User: The target is a bacterial PIN domain-containing protein: MNVVYDTNVILDVLLQRQPFDIESARIMNFVEAGSIGGYLCATTLTNIHYIVTRTYSVKQSLDGIQRLLRIFDIAPVNRIVLENAAQSKFADFEDAVLYESAKFMDADAIVTRNIRDFKLALLPVYTPRELSMIFAEPGSENE

The starting nanobody, numbered sequentially, is: EVQLVESGGGLVQAGGSLRLSCVASGITYRLVYQAWYRQPPGNERDWVATIFAVFPYYADSVKGRFTVSRDNAKNTLYLQMNSLEPEDTATYYCWDKEYDIWGQGTLVTVSS

Predicted structure:
């Protein structure tokens, strides 16, 4: 299953934004473990750099980006994606780009804490909690 | 019952290195927020490093010398300590935020 992660899901972990941070970290663990094929829209990384640099430092931002690139693949932002996003009826252009990038690569779902912002999406949109419930493992395992 | 067990402490000369381990057992889900703290002799417990998901965070006093990491397959948290100084002498504890539990600690002594 290939899932595009919204920028705020990643930022909630990086900036430790309660109460969302723990559940977002859990669904990132599914990507690290290989249970989910995790994708980031290419613009998510530039947004992360901008916001994390202002909160912490350039060094911490770039380290965070390198760690994300080790476990996530990239949903592309090309001319077709941008043209479709600019013609879309999404209220937020960044959300439109993320959706069109997900659609371009035939993603199975988007994960975001703001499902209403994606109500126009024609693919499944989950909250971090909903996605976690799909992939939750029974019992404790030490492997 | 969830338990954290630290190991790898010992006596080391200044400039040396040690690697601490913290093994988690009895957990029902993978741990996502763990930290290292240390308590120097006669002092309060101080934060050293945190790992949250894949992201590490460090106290200023250890940046560039210490590295926190985790092996999810082994449920083991690590602290690699390089360029050790006598001021690093402390009992080191691992902590998990979700269970709010501590290990019993491992003593690190750095001699000059």
């Amino acid at each position: 299953m290939n899932v595009v992660y919204d920028t705020n899901v990643i930022l909630d972990v990086l900036l430790q934004r309660q109460p969302f941070d723990i559940e977002s970290a859990r669904i990132m663990n599914f990507v690290e473990a290989g249970s989910i094929g995790g994708y980031l829209c290419a613009t998510t990384l530039t947004n992360i750099h901008y916001i994390v640099t202002r909160t912490y430092s350039v060094k911490q931002s770039l380290d965070g980006i390198q760690r994300l690139l080790r476990i996530f693949d990239i949903a592309p932002v090309n001319r077709i994606v941008l043209e479709n996003a600019a013609q879309s009826k999404f209220a937020d252009f960044e959300d439109a780009v993320l959706y069109e990038s997900a659609k371009f690569m035939d993603a199975d779902a988007i994960v975001t804490r703001n499902i209403r912002d994606f109500k126009l999406a024609l693919l499944p949109v989950y909250t971090p909690r909903e996605l976690s419930m799909i992939f939750a493992e029974p019992g404790s395992e030490n492997e | 019952e969830v338990q954290l067990v630290e190991s790898g402490g010992g006596l080391v000369q200044a400039g040396g290195s040690l690697r601490l381990s913290c093994v988690a057992s009895g957990i029902t889900y993978r741990l996502v927020y763990q930290a290292w703290y240390r308590q120097p002799p006669g002092n309060e417990r101080d934060w050293v490093a945190t790992i949250f998901a894949v992201f590490p965070y460090y106290a200023d006093s250890v940046k560039g010398r210490f590295t926190v990491s985790r092996d999810n397959a082994k449920n083991t948290l690590y602290l690699q300590m390089n360029s050790l100084e006598p001021e690093d002498t402390a009992t080191y504890y691992c902590w998990d935020k979700e269970y709010d539990i501590w290990g019993q600690g491992t003593l690190v002594t750095v001699s000059s």

How does it sit?

Expert: It lies against a mostly helical surface. In CDR2, Phe55 nestles among target Val13, Leu14, Met28, Gly64, Arg67 and Leu68, with Phe52 nearby. CDR1 covers target Ile22, Ala25 and Arg26, and CDR3's Glu98 pairs with that arginine. All structures and outcomes here come from computation, not experiment.

User: What does F52L do to the binder?

Expert: Phe52 touches target Val13, Gln16, Asp21, Ile22 and Ala25. The edit is computed to be favorable, giving a new template. Leucine keeps Val13, Gln16 and Ala25, while binder Tyr57 gains a hydrogen bond to Val13's backbone. The smaller side chain may let the loop settle closer.

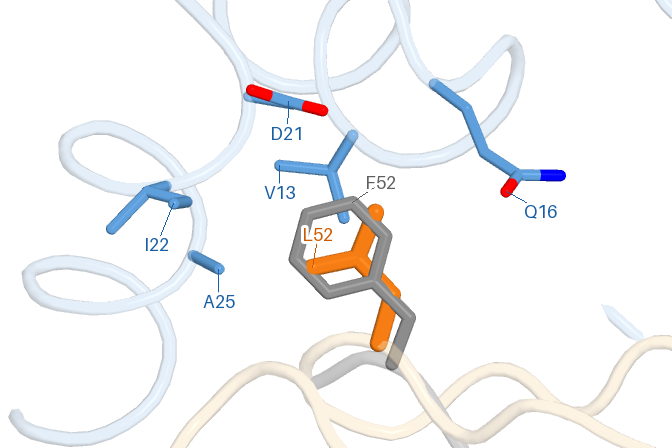
F52L near target Val13, Gln16 and Ala25, with old side chains gray, new ones orange and target residues blue. Only one of the repeated predictions is pictured each time, with dashes for its possible hydrogen bonds; only those that persist from model to model count as bonds in the text.

User: What about F55G+P56A+Y57L+E98D?

Expert: Phe55 fills its hydrophobic patch, Pro56 meets target Arg67, Tyr57 hydrogen-bonds to the backbone of target Val13 and Leu14, and Glu98 pairs with target Arg26. This design is computed to be strongly unfavorable. No reliable placement emerges, perhaps because several anchors change together.

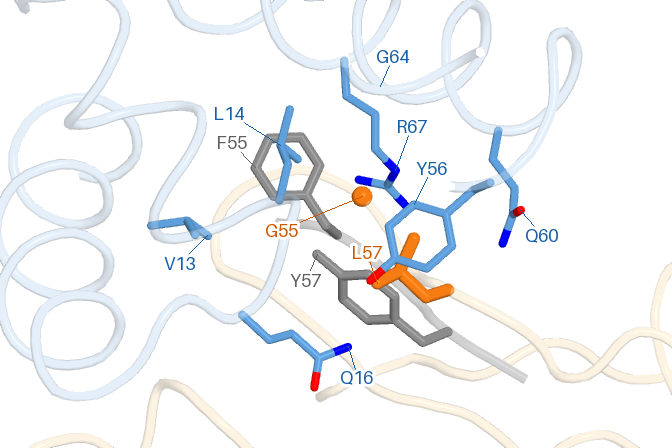
Y57L+F55G near target Val13, Leu14 and Arg67.

User: And L31P+F55I+K97R+E98L?

Expert: Leu31 grazes target Asn29 and Lys97 rests on target Ile22, while Phe55 and Glu98 sit as before. The computed effect is very unfavorable. Pro31's backbone bonds to Asn29 and Arg97 pairs with target Asp21, but Ile55 misses target Met28, Gly64 and Leu68, and the Arg26 salt bridge disappears. Those losses probably outweigh the gains.

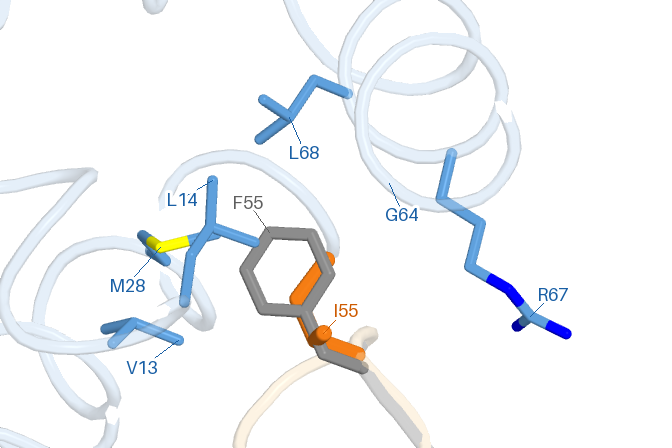
F55I near target Val13, Leu14, Met28 and Leu68.

User: How does T28K+V32M+F55G fare?

Expert: Thr28 brushes target Ser140, Val32 touches target Ala25, Arg26 and Asn29, and Phe55 occupies its patch. The set is computed to be highly unfavorable. Its pose is uncertain, and stripping away the phenyl ring is a plausible cause.

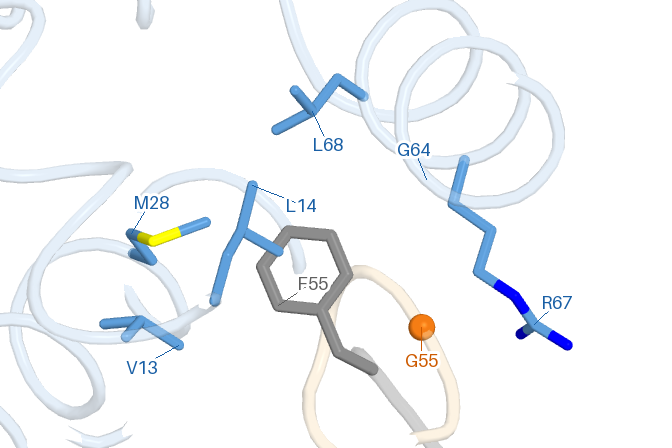
F55G near target Leu14, Met28 and Leu68.

User: What if only E98F is made?

Expert: Glu98 forms the salt bridge to target Arg26. Replacing it is computed to be unfavorable. Phenylalanine reaches target Ile22, but that packing apparently cannot replace the charge pair.

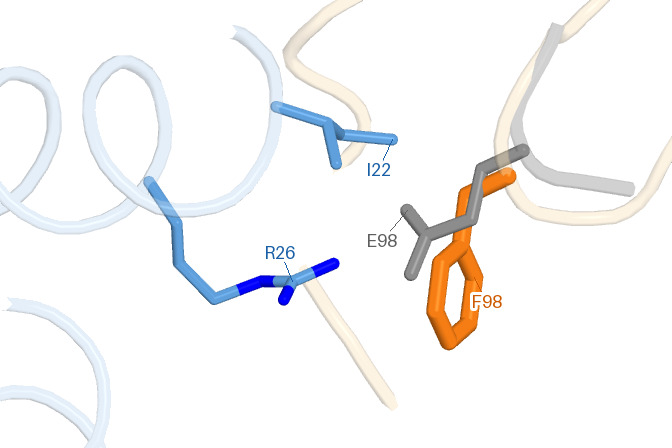
E98F near target Ile22 and Arg26.

User: How about Y33N+Y57R+K97D?

Expert: Tyr33 hydrogen-bonds to target Gln16 and, like Lys97, touches target Ile22, while Tyr57 holds the target backbone. Together the edits are computed to be very unfavorable. Without a dependable pose the cause is unclear, though Asp97 might repel target Asp21.

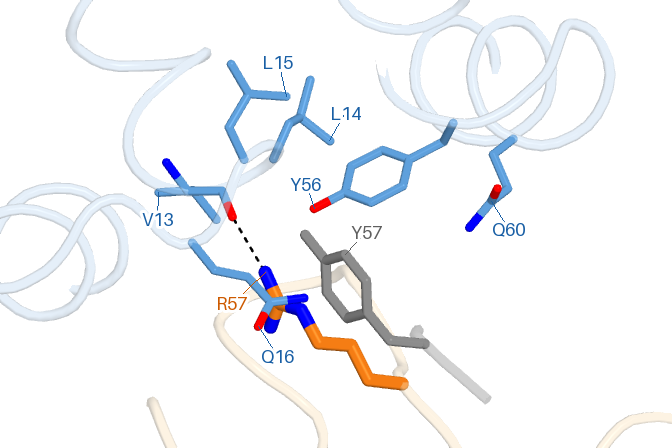
Y57R near target Val13, Leu14 and Gln16.

User: What happens with L31P+V32P+V54I?

Expert: Leu31 skims target Asn29, Val32 meets target Ala25, Arg26 and Asn29, and Val54 touches target Glu32 and Ile71, its backbone bonding to target Arg67. This combination is computed to be favorable and becomes the template. Pro31's backbone bonds to Asn29, Pro32 reaches target Ile22, and Ile54 adds packing on target Met28 and Arg67. A stiffer CDR1 and fuller packing may both contribute.

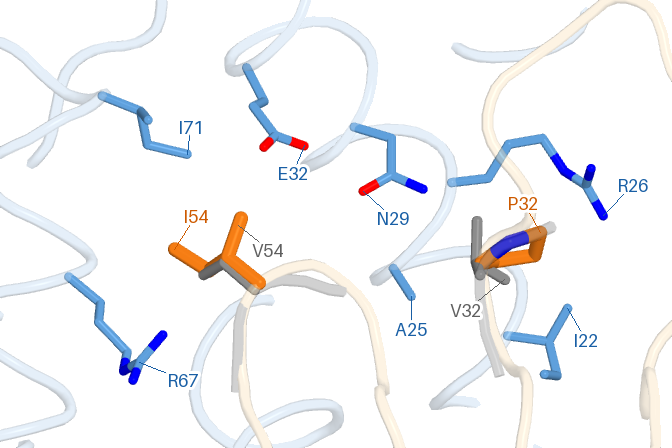
V54I+V32P near target Ile22, Arg26, Arg67 and Ile71.

User: And Y57N?

Expert: Tyr57 bonds to the backbone of target Val13 and Leu14 and lies against Leu14 and Gln16. The swap is computed to be unfavorable. Asparagine finds a hydrogen bond to target Gln60, seemingly a poor trade in this template.

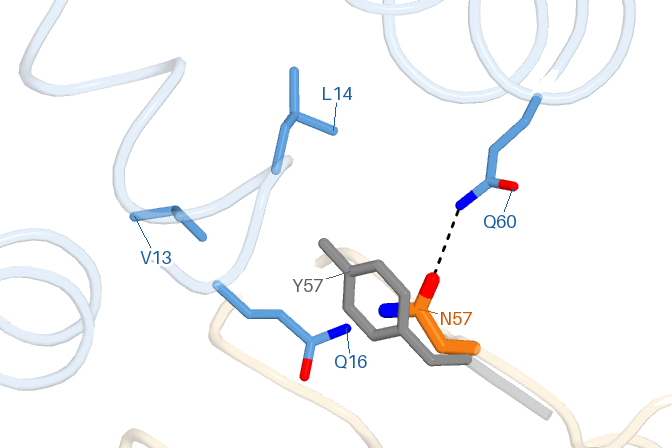
Y57N near target Val13, Leu14, Gln16 and Gln60.

User: What about Y29E+R30P+Y57N?

Expert: Tyr29 hydrogen-bonds to target Arg26, Arg30 contacts target Asn29 and Ala33, and Tyr57 is unchanged. The computed result is unfavorable. Glu29 lands on target Phe30, Pro30 keeps a backbone bond to Asn29, Asn57 only brushes target Gln16, and binder Lys97 loses its pairing with target Asp21. Lost polar contacts likely matter.

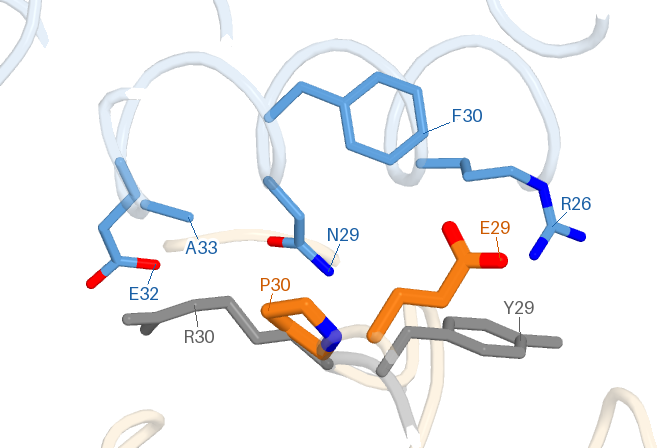
R30P+Y29E near target Arg26, Asn29 and Phe30.

User: And Y29E+R30P+Y33G+Y57N?

Expert: The additional residue, Tyr33, leans on target Ile22. This design is computed to be favorable, so it takes over as the template. Glu29 now forms a salt bridge with target Arg26, Asn57 bonds to target Gln60, and binder Arg70 to target Asn29. Only Y33G separates it from the previous design, so removing that ring probably lets the other edits seat properly.

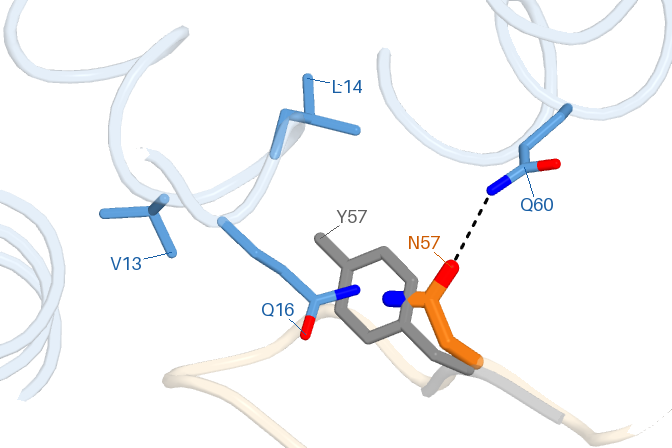
Y57N near target Leu14, Gln16 and Gln60.

User: What does P32W+G33V+N57Q do?

Expert: Pro32 sits on target Ile22, Ala25 and Arg26, Gly33 hardly reaches Ile22, and Asn57 bonds to target Gln60. The edits are computed to be strongly unfavorable. No convincing pose remains, possibly because CDR1 is overcrowded.

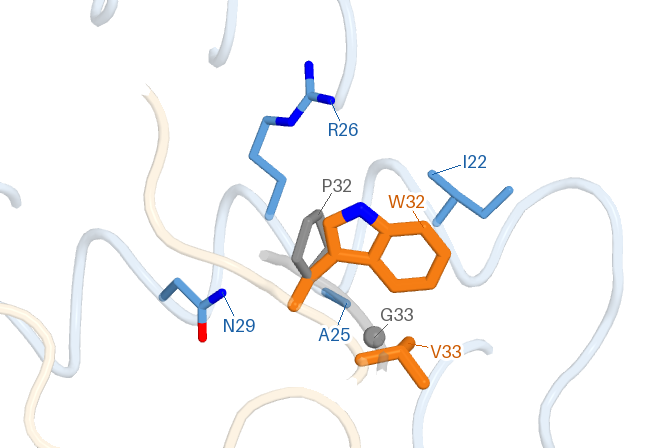
P32W+G33V near target Ile22, Ala25 and Arg26.

User: And G33M alone?

Expert: Gly33 just grazes target Ile22. Methionine there is computed to be unfavorable. It packs against Ile22, but binder Asn57 loses target Gln60 and binder Leu52 loses target Asp21, suggesting that bulk here shifts the binder.

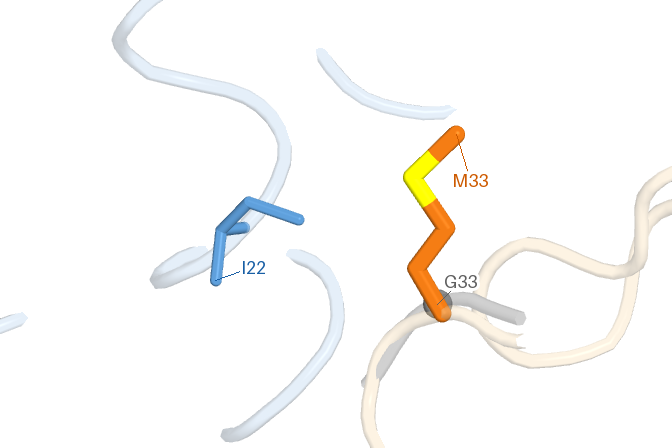
G33M beside target Ile22.

User: How about E29R+Q34M+L52F+N57W?

Expert: Glu29 pairs with target Arg26, Gln34 has no lasting contact, Leu52 touches target Val13, Gln16, Asp21 and Ala25, and Asn57 bonds to target Gln60. The overall effect is computed to be unfavorable. Phe52 adds target Ile22 and Trp57 meets target Leu14, but Arg29, despite bonding to target Ser132, sits beside Arg26, where repulsion is likely.

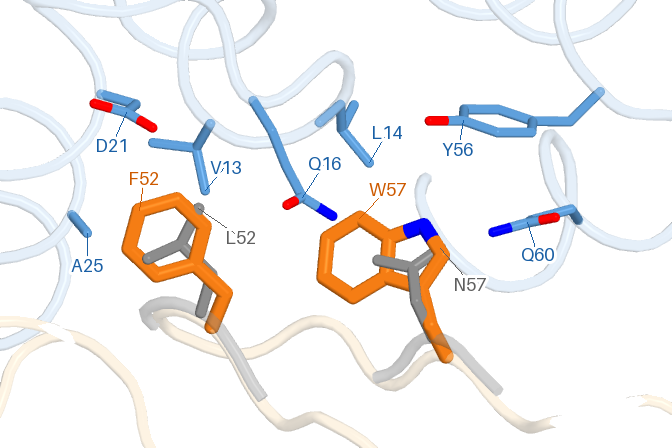
L52F+N57W near target Val13, Leu14, Gln16 and Gln60.

User: What about P30G+A53G+P56K?

Expert: Pro30's backbone bonds to target Asn29, Ala53 fits against target Ala25 and Met28, and Pro56 touches target Arg67. This trio is computed to be very unfavorable. Gly30 keeps its bond, but Gly53 makes only faint contact, Lys56 makes no stable one, and binder Glu29 loses target Arg26. The glycines may loosen both loops.

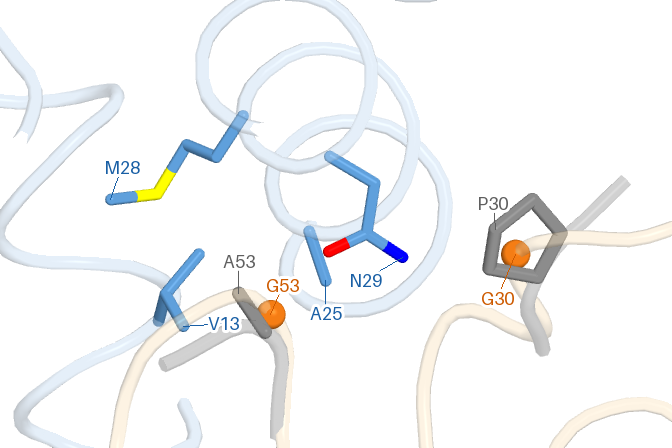
A53G+P30G near target Ala25, Met28 and Asn29.

User: And P31L+G33N+L52N+N57W?

Expert: Pro31 bonds to target Asn29, Gly33 skims target Ile22, Leu52 covers target Val13 and Ala25, and Asn57 reaches target Gln60. The computed outcome is highly unfavorable. The binder cannot be placed reliably, and polar Asn52 may suit that largely nonpolar spot poorly.

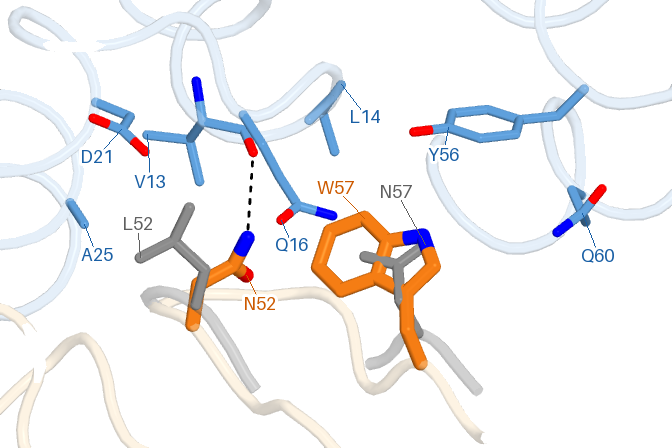
L52N+N57W near target Val13, Ala25 and Gln60.

User: What comes of E29R+P31L+P32V+G33N?

Expert: These CDR1 residues contact target Ile22, Ala25, Arg26 and Asn29. Changing them is computed to be strongly unfavorable. Arg29 faces the like charge of Arg26, and both Pro30 and Leu31 lack the backbone bonds to Asn29. Repulsion and a looser loop probably combine.

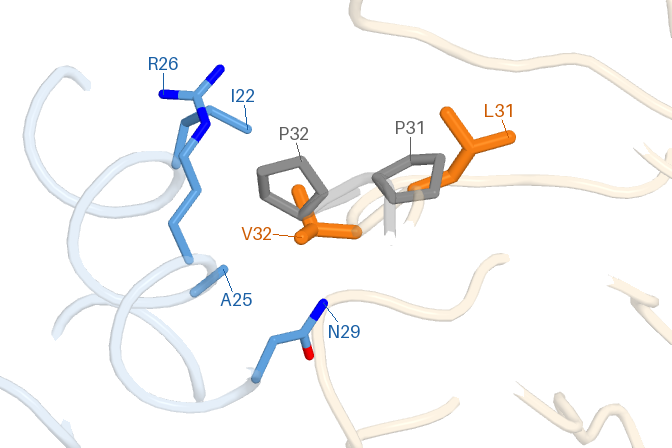
P32V+P31L near target Ile22, Arg26 and Asn29.

User: How does P32I+L52F+I54W do?

Expert: Pro32 and Leu52 flank target Ala25, while Ile54 packs against target Met28, Arg67, Leu68 and Ile71. The design is computed to be very unfavorable. Ile32 and Phe52 keep the same partners. Trp54 hydrogen-bonds to target Asn29 and Glu32 but stops packing on Arg67 and Leu68, and binder Ala53 loses Met28. The large ring may displace its neighbors.

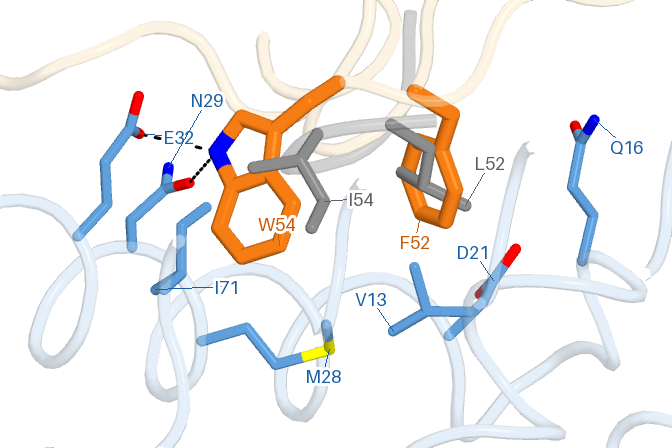
I54W+L52F near target Val13, Met28, Glu32 and Ile71.

User: And P56L?

Expert: Pro56 rests on target Arg67. The edit is computed to be roughly neutral, and the template stays. Leucine keeps that contact, although binder Phe55 loses Arg67 and binder Pro31 loses its bond to target Asn29.

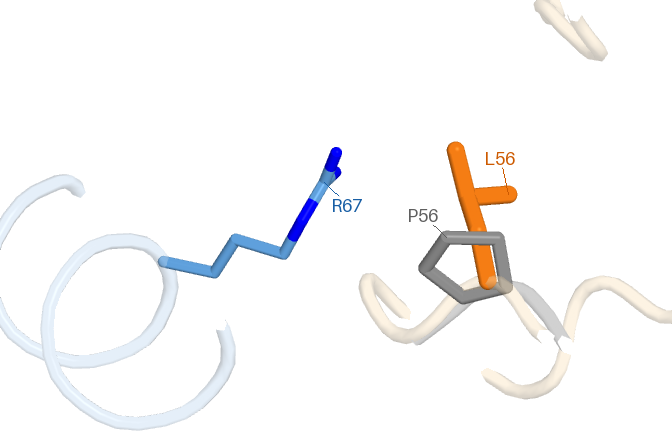
P56L beside target Arg67.

User: Which design is best overall?

Expert: The one carrying Y29E+R30P+L31P+V32P+Y33G+F52L+V54I+Y57N, computed to be far more favorable than the start: EVQLVESGGGLVQAGGSLRLSCVASGITEPPPGQAWYRQPPGNERDWVATILAIFPNYADSVKGRFTVSRDNAKNTLYLQMNSLEPEDTATYYCWDKEYDIWGQGTLVTVSS

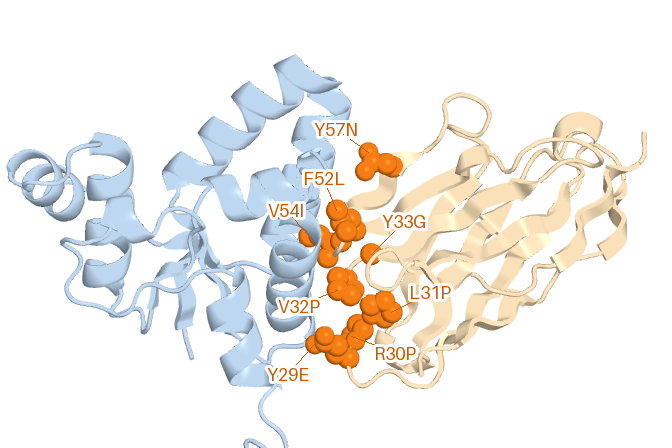
The final complex, target pale blue and binder pale orange, with changed side chains as orange spheres.

User: So what does this target want from a binder?

Expert: The predictions favor a hydrophobic CDR2, with Leu52, Ala53, Ile54 and Phe55 spread over target Val13, Leu14, Ala25, Met28, Leu68 and Ile71. Every design replacing Phe55 fares much worse, though always alongside other edits. Position 56 accepts proline or leucine, and Asn57 appears only in a favorable design that also has Gly33.

They also favor a compact CDR1, with prolines at 30 to 32 along target Ile22, Arg26 and Asn29. Charges should be complementary: Glu29 and Glu98 for target Arg26, and Lys97 for target Asp21. They argue against positive charge beside Arg26, losing the acid at 98 and restoring bulk at 33, and, less firmly, against tryptophan at 32 or 54.